The binder covers a largely hydrophobic stretch of β-sheet, with its flanking loops and helices, on a P-II family nitrogen regulator from a Lentisphaerota bacterium. It is a 72-residue minibinder that brings two helices and a pair of strands to this surface. All structures and changes in binding described here are predictions, not measurements.

Target sequence: MSAEAVFCVVERGKADRIVKKAVKAGARGATIFYGRGAGADTFSFFHNLNVESSKEIIVIIVTEKTREPILSALLAESHVDEEGRGILFTIPITEVHGINNL

Starting binder, the first baseline: DELFIEQLKFVIDMFEDELAETDDPRRRRMARFFIRELEKAVEKLENGEPLGPNSRLMVSIGGVFHEYRSVN

Predicted complex (target, then binder):
């Protein structure tokens, strides 16, 4: 059984509201991490972002059935389609043991 | 693939910030796990390999919304 992790990077203070929408869309839960991503090597990725702004990372483990509803909810609530507001992506997860409690 | 790699590396840097700032063993273990998984994804894309049939990236840069999908 394979799974995917969804990563949604948003402005500080936005994650709790977005997670509530993801849970309504089928997420069993989410973990929120913090970071700035303001290092010299990463600055070029966010040409329109303030370099001093803090970001939150929402991580949600999804399955084949929940992927699309959760992605739709995150896209609608995160404003990643707006300039400089965030990132939304998925990757496959090769080891899911120990993280199913997210 | 370069845009996707750049976003993955950006998120790796964010998790490394988390490792530098937190003493919580559970959060540190999760951050290290996600760094490892993100690094695997970077390696695949750098080698020209697809991540998987369902892998996606959505980001807005310079007022342009980008959507990447893995292709074989």
């Amino acid at each position: 059984m394979s799974a995917e992790a969804v990563f949604c990077v948003v402005e500080r203070g936005k994650a709790d509201r977005i997670v509530k929408k993801a849970v309504k869309a089928g997420a069993r839960g989410a973990t929120i991490f913090y970071g700035r991503g303001a290092g010299a090597d990463t600055f070029s990725f966010f040409h329109n972002l303030n370099v001093e702004s803090s970001k939150e990372i929402i991580v949600i483990i999804v399955t084949e059935k929940t992927r699309e509803p959760i992605l739709s909810a995150l896209l609608a609530e995160s404003h990643v389609d707006e300039e400089g507001r965030g990132i939304l992506f998925t990757i496959p997860i090769t080891e899911v043991h120990g993280i199913n409690n997210l | 693939d370069e845009l996707f790699i750049e976003q993955l590396k950006f998120v790796i840097d964010m998790f490394e910030d988390e490792l530098a700032e937190t003493d919580d063993p559970r959060r540190r273990r999760m951050a290290r796990f996600f760094i490892r998984e993100l690094e695997k994804a970077v390696e695949k894309l750098e080698n020209g390999e697809p991540l998987g049939p369902n892998s996606r990236l959505m980001v807005s840069i310079g007022g342009v919304f980008h959507e990447y999908r893995s292709v074989n």

The first design, F4Y+A31L, is expected to be a stronger binder and becomes the baseline. In the first helix, Tyr4 trades phenylalanine's packing on target Phe89 for a hydrogen bond to the backbone of target Thr90. In the second, Leu31 rests on target Phe33, which alanine hardly reached. Either the added hydroxyl or the longer hydrophobic side chain could account for the gain.

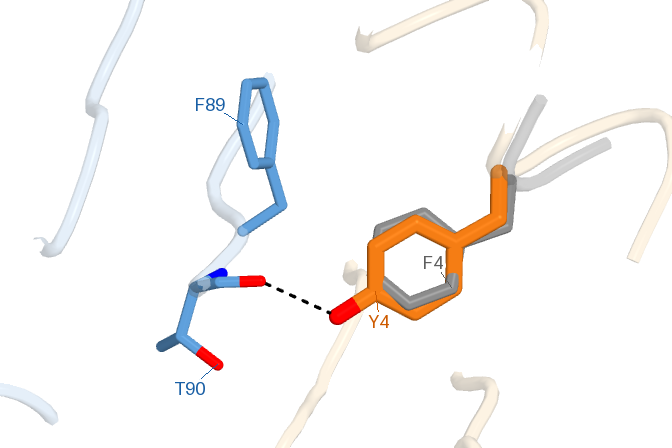
F4Y beside target Phe89 and Thr90, with the old side chain gray, the new one orange and the target blue. Here and below, any dashes link polar atoms that lie close in one sampled model; the text counts only contacts that most of the models share.

With L3M+F15L+L57V+M58I, a weaker binder is expected. In the first helix, Met3 lets go of target Phe45, and Leu15 keeps target Phe33 but loses Phe7 and Ile57, suggesting that leucine cannot span the patch the ring covered. The binder's strand residues Val57 and Ile58 retain their predecessors' partners.

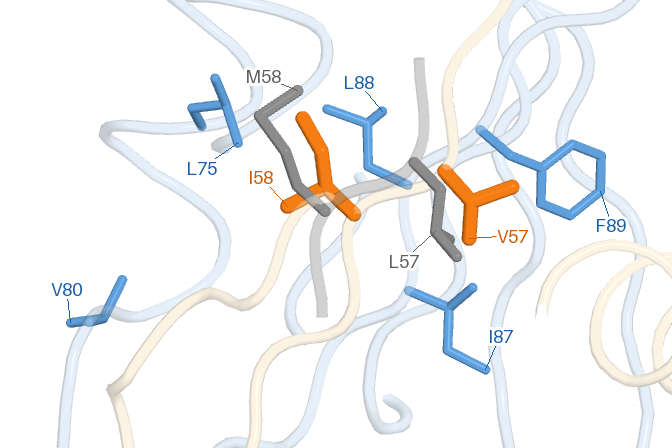
M58I and L57V near target Leu75, Leu88 and Phe89.

N54W+R56F+G62Q+F65K is expected to bind far more weakly. On the binder's first strand, Phe56 keeps its backbone bonds to target Thr90 but cannot form arginine's salt bridge with target Glu68. On the second, Lys65 gives up the ring's packing on target Val80 and Asp81. These losses probably outweigh the added contacts of the binder's Trp54.

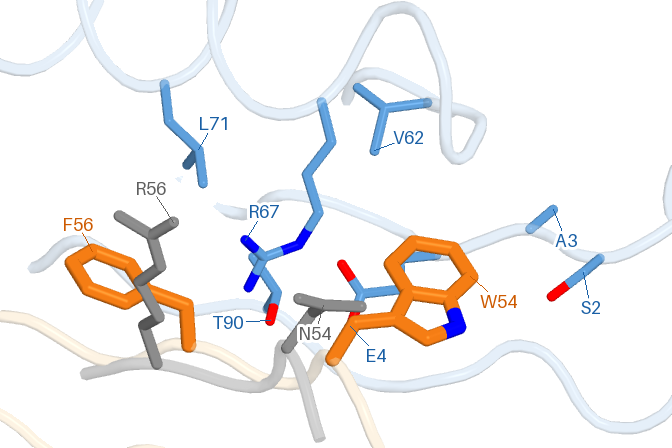
R56F and N54W near target Glu4, Arg67, Leu71 and Thr90.

Q7A+F10M+N54Y+S60N yields what is expected to be a stronger binder, and all four replacements pass into the baseline. Flexible Met10 reaches target Phe43 and Leu49 while keeping Phe46 and Ile87. Small Ala7 still touches target Phe46 and Phe89, and Tyr54 stays against target Arg67. On the first strand, Asn60 hydrogen-bonds to the backbone of target Val80 and Asp81 and lies along Glu82 and Glu83. The binder's Glu6 also gains a bond to the backbone of target Ser44. A closer fit to both target loops is a plausible cause, though no replacement is tested alone.

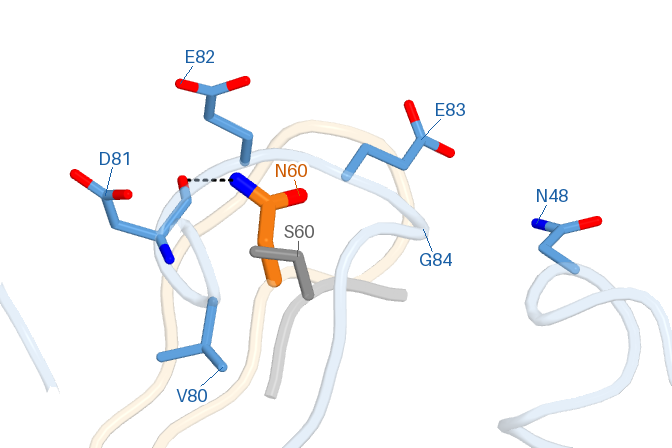
S60N beside the target loop from Val80 to Gly84.

A far weaker binder is expected from E37F+L51Q+M58A+G63L, for which no reliable complex emerges. In the baseline, the second helix's Glu37 hydrogen-bonds to target Thr94 and Glu95, while Met58 lies against target Leu75 and Leu88. A phenyl ring cannot make those bonds and alanine would leave a gap, but the cause remains uncertain.

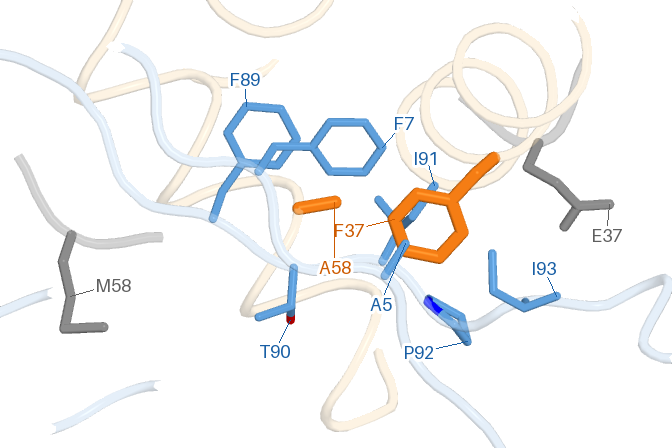
E37F and M58A, overlaid on the baseline pose, near target Phe89, Ile91 and Ile93.

Y4W+E6D+M14E+N60E is expected to be a weaker binder. Trp4 exchanges the bond to target Thr90 for packing on Phe89. Asp6, a carbon shorter than glutamate, loses the hydrogen bonds to the backbone of target Ser44, Phe45 and Phe46. Glu14 gains a bond to the backbone of target Arg36 but puts a charge beside hydrophobic Ile57. Glu60 shifts away from the target's acidic Asp81, Glu82 and Glu83, perhaps through repulsion.

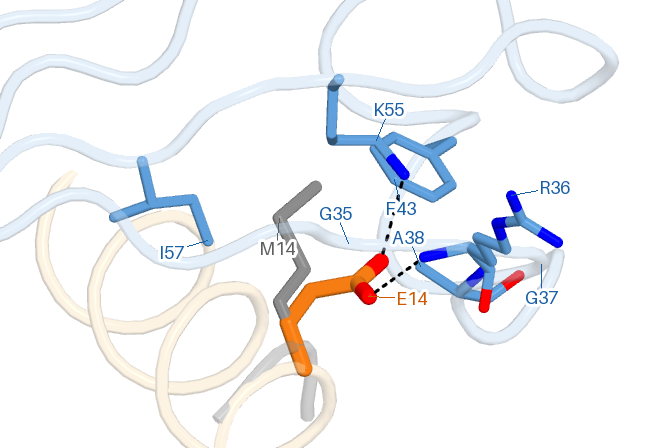
M14E near target Gly35, Arg36, Lys55 and Ile57.

R27I+R29Y+F34Q+M58L is expected to be a far weaker binder, and its placement on the target is uncertain. The baseline's Phe34, on the second helix, sits among target Phe33, Val59, Ile61 and Leu102, a nonpolar setting that should suit glutamine poorly. Ile27 also lacks the groups with which arginine bonds to the backbone of target Ile32.

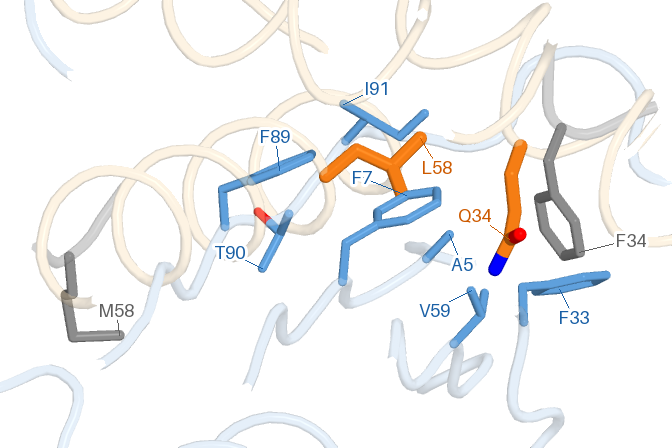
F34Q and M58L, overlaid on the baseline pose, near target Phe7, Phe33, Val59 and Phe89.

For Y4F+A7S+N60G+I61V, the expectation is a weaker binder. Phe4 returns to target Phe89 without the Thr90 bond, and Ser7 loses target Phe46. Gly60 preserves backbone pairing with target Val80 but has no side chain to lay along the adjoining loop. The binder's Glu6 also loses bonds to target Ser44 and Phe45, so several small losses may add up.

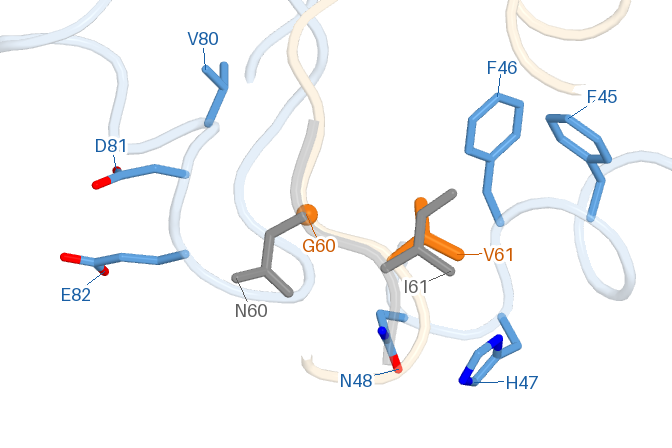
N60G and I61V near target Phe45, Phe46, Val80 and Asp81.

L51R+Y54W+L57M+M58Q is also expected to bind more weakly. In the binder's loop, Arg51 abandons target Pro92, while Trp54 spreads onto target Ser2, Glu4, Thr63 and Glu64. Gln58 maintains strand pairing with target Leu88 but no longer packs against it. The extra surface covered by tryptophan apparently does not repay the lost hydrophobic contacts.

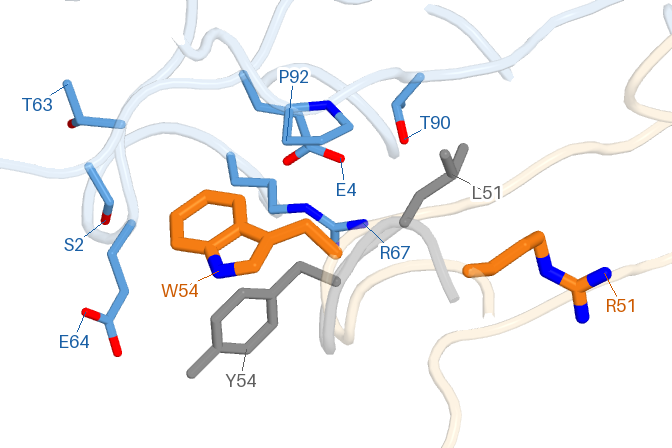
Y54W and L51R near target Glu4, Arg67 and Pro92.

The pair R27F+L31Y is expected to make a weaker binder. Phe27 finds no lasting partner, whereas arginine bonded to the backbone of target Ile32 and lay against Phe33. Tyr31 still meets target Phe33, but the binder's Glu18 loses that ring and its bond to the backbone of target Tyr34. This strand edge seems to reward polar anchors over aromatic bulk.

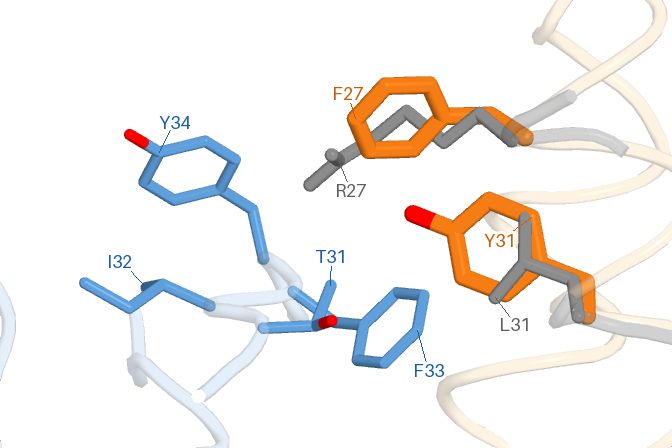
R27F and L31Y beside target Thr31, Ile32, Phe33 and Tyr34.

A41K+L51M is expected to be a far weaker binder. On the second helix, Lys41 adds target Pro92 to alanine's contact with Ile91, while Met51 leaves Pro92. The binder's Phe33 and Glu37 lose some packing too. A long, charged side chain may disturb the seating of the helix, though the contacts do not fully explain so large a decline.

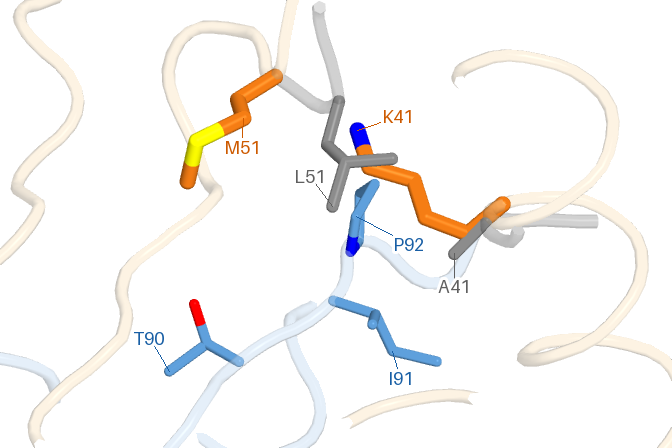
A41K and L51M beside target Thr90, Ile91 and Pro92.

The design R26K+F33L+Y54V+F65M is expected to be a weaker binder. On the second helix, Leu33 retains target Gly98 and Ile99 but loses Ile93 and Leu102. Met65 keeps target Leu75 and loses Asp81, while Val54 still meets target Arg67. At binder positions 33 and 65, the aliphatic side chains appear to cover less than the rings did.

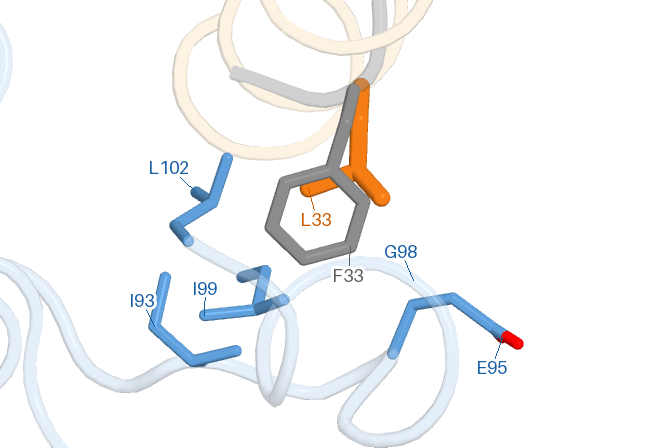
F33L near target Ile93, Gly98, Ile99 and Leu102.

From A7V+L8G+R29L+F33Y, a weaker binder is again expected. Val7 adds target Ile87, but Gly8 loses leucine's contact with target Phe89 and may destabilize the first helix. Tyr33 gains a bond to the backbone of target Thr94, yet keeps only Ile99 of its former packing partners. The hydroxyl may draw the ring out of its hydrophobic seat.

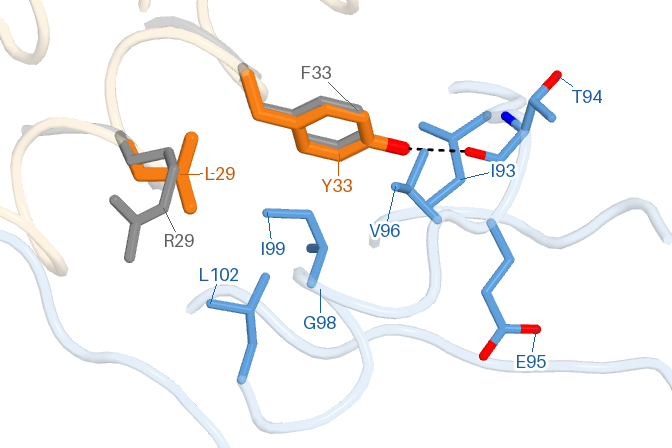
F33Y and R29L near target Ile93, Thr94, Ile99 and Leu102.

E2R+E18A+F34M+L57I is expected to bind far more weakly. In the first helix, Arg2 leaves target Phe45, and Ala18 loses both the packing on target Phe33 and the bond to the backbone of Tyr34. Met34 touches target Phe7 and Val59 but gives up Phe33, Ile61 and Leu102. Hydrophobicity alone seems insufficient here without the breadth of a ring.

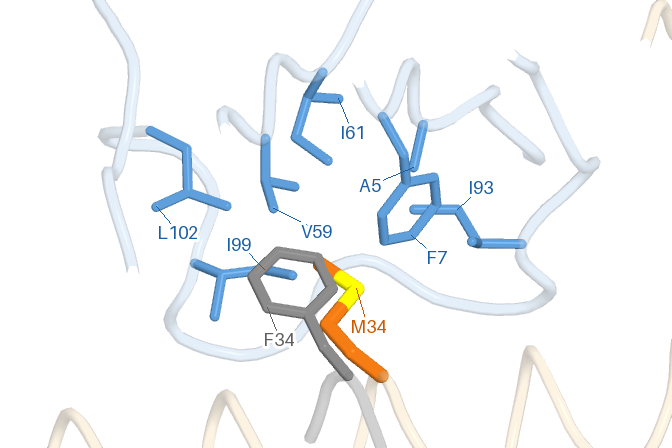
F34M among target Phe7, Val59, Ile61 and Leu102.

With L3A+V11L+E37Q+L38F, a far weaker binder is expected, and no dependable binding arrangement is found. The baseline's Val11 and Leu38, one on each helix, both meet target Phe7 and Phe89, so enlarging them together may overcrowd the center of the interface. Gln37 also alters the hydrogen-bonding group facing target Thr94 and Glu95.

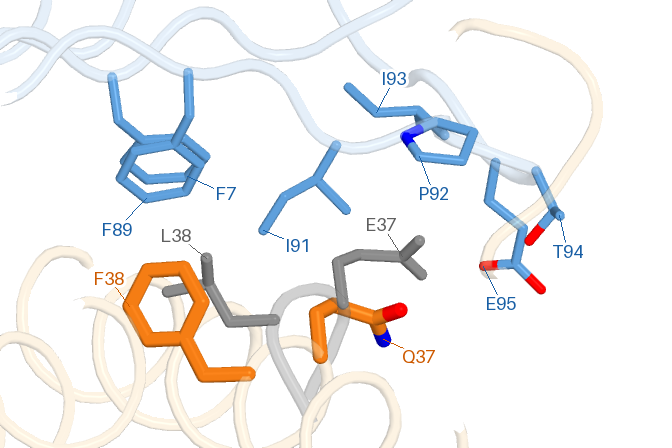
E37Q and L38F near target Phe7, Phe89, Ile91 and Thr94.

L3F+M14W+E37D+R56L gives what is expected to be a weaker binder. Trp14 adds target Val9 to methionine's partners, while Phe3 loses target Phe46. Asp37, apparently too short, loses the hydrogen bonds to target Thr94 and Glu95. Leu56 keeps its backbone bonds but forfeits the salt bridge with target Glu68 and the contact with Leu71.

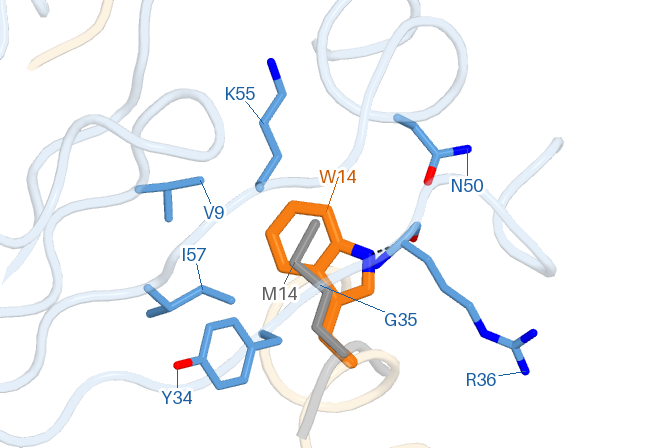
M14W near target Val9, Gly35, Lys55 and Ile57.

L8Y+R29N is expected to be a far weaker binder. Tyr8 adds target Ile91 to leucine's contact with Phe89, while Asn29 replaces an arginine that only grazed the target. Meanwhile the binder's Tyr4 and Glu37 lose their bonds to the backbone of target Thr90 and Glu95, respectively. The larger ring may displace its neighbors, although an effect of Asn29 on its helix cannot be excluded.

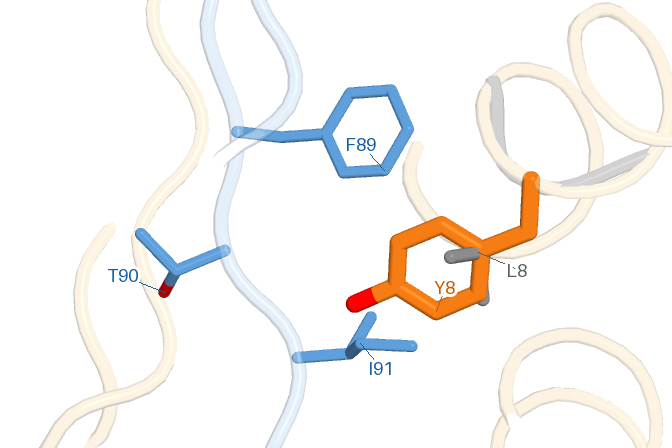
L8Y beside target Phe89, Thr90 and Ile91.

The best design overall carries F4Y+Q7A+F10M+A31L+N54Y+S60N. It is expected to be a far stronger binder than the starting sequence, and its interface is modelled with confidence.

Final binder: DELYIEALKMVIDMFEDELAETDDPRRRRMLRFFIRELEKAVEKLENGEPLGPYSRLMVNIGGVFHEYRSVN

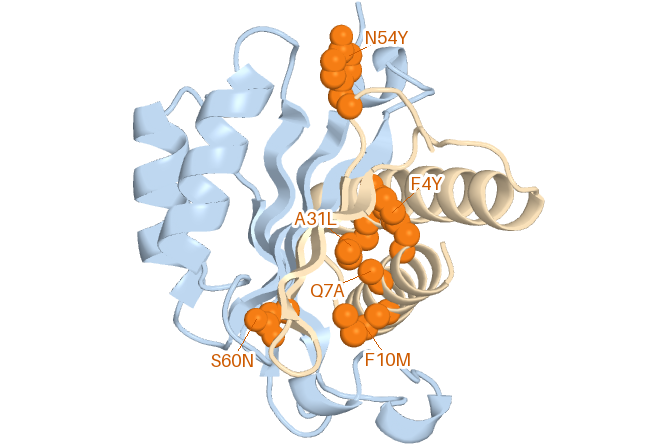
The final complex, with the target pale blue, the binder pale orange and side chains that differ from the start as orange spheres.

Because the replacements come in groups, preferences at single positions are inferences. The predictions favor a closely fitted hydrophobic center: the binder's Leu8, Val11, Leu38 and Ala41 over target Phe7, Phe89 and Ile91, with phenylalanines at binder positions 15, 33 and 34 covering the broader patches. Around it, they favor Ala7 and Met10 against target Phe46, Leu31 on target Phe33, Leu51 on target Pro92, and Met58 and Phe65 against target Leu75.

At the rim, the predictions favor strand pairing with target Leu88 and Thr90, and polar side chains long enough to reach the target's backbone: Tyr4 to Thr90, Glu6 to the Ser44 loop, Glu18 to Tyr34, Arg27 to Ile32, Glu37 to Thr94 and Glu95, and Asn60 to Asp81. The binder's Arg56 supplies the counter-charge to target Glu68. They disfavor shortening these anchors or making them nonpolar, shrinking the central rings, and crowding bulk or charge into the snug center, even when doing so adds contacts.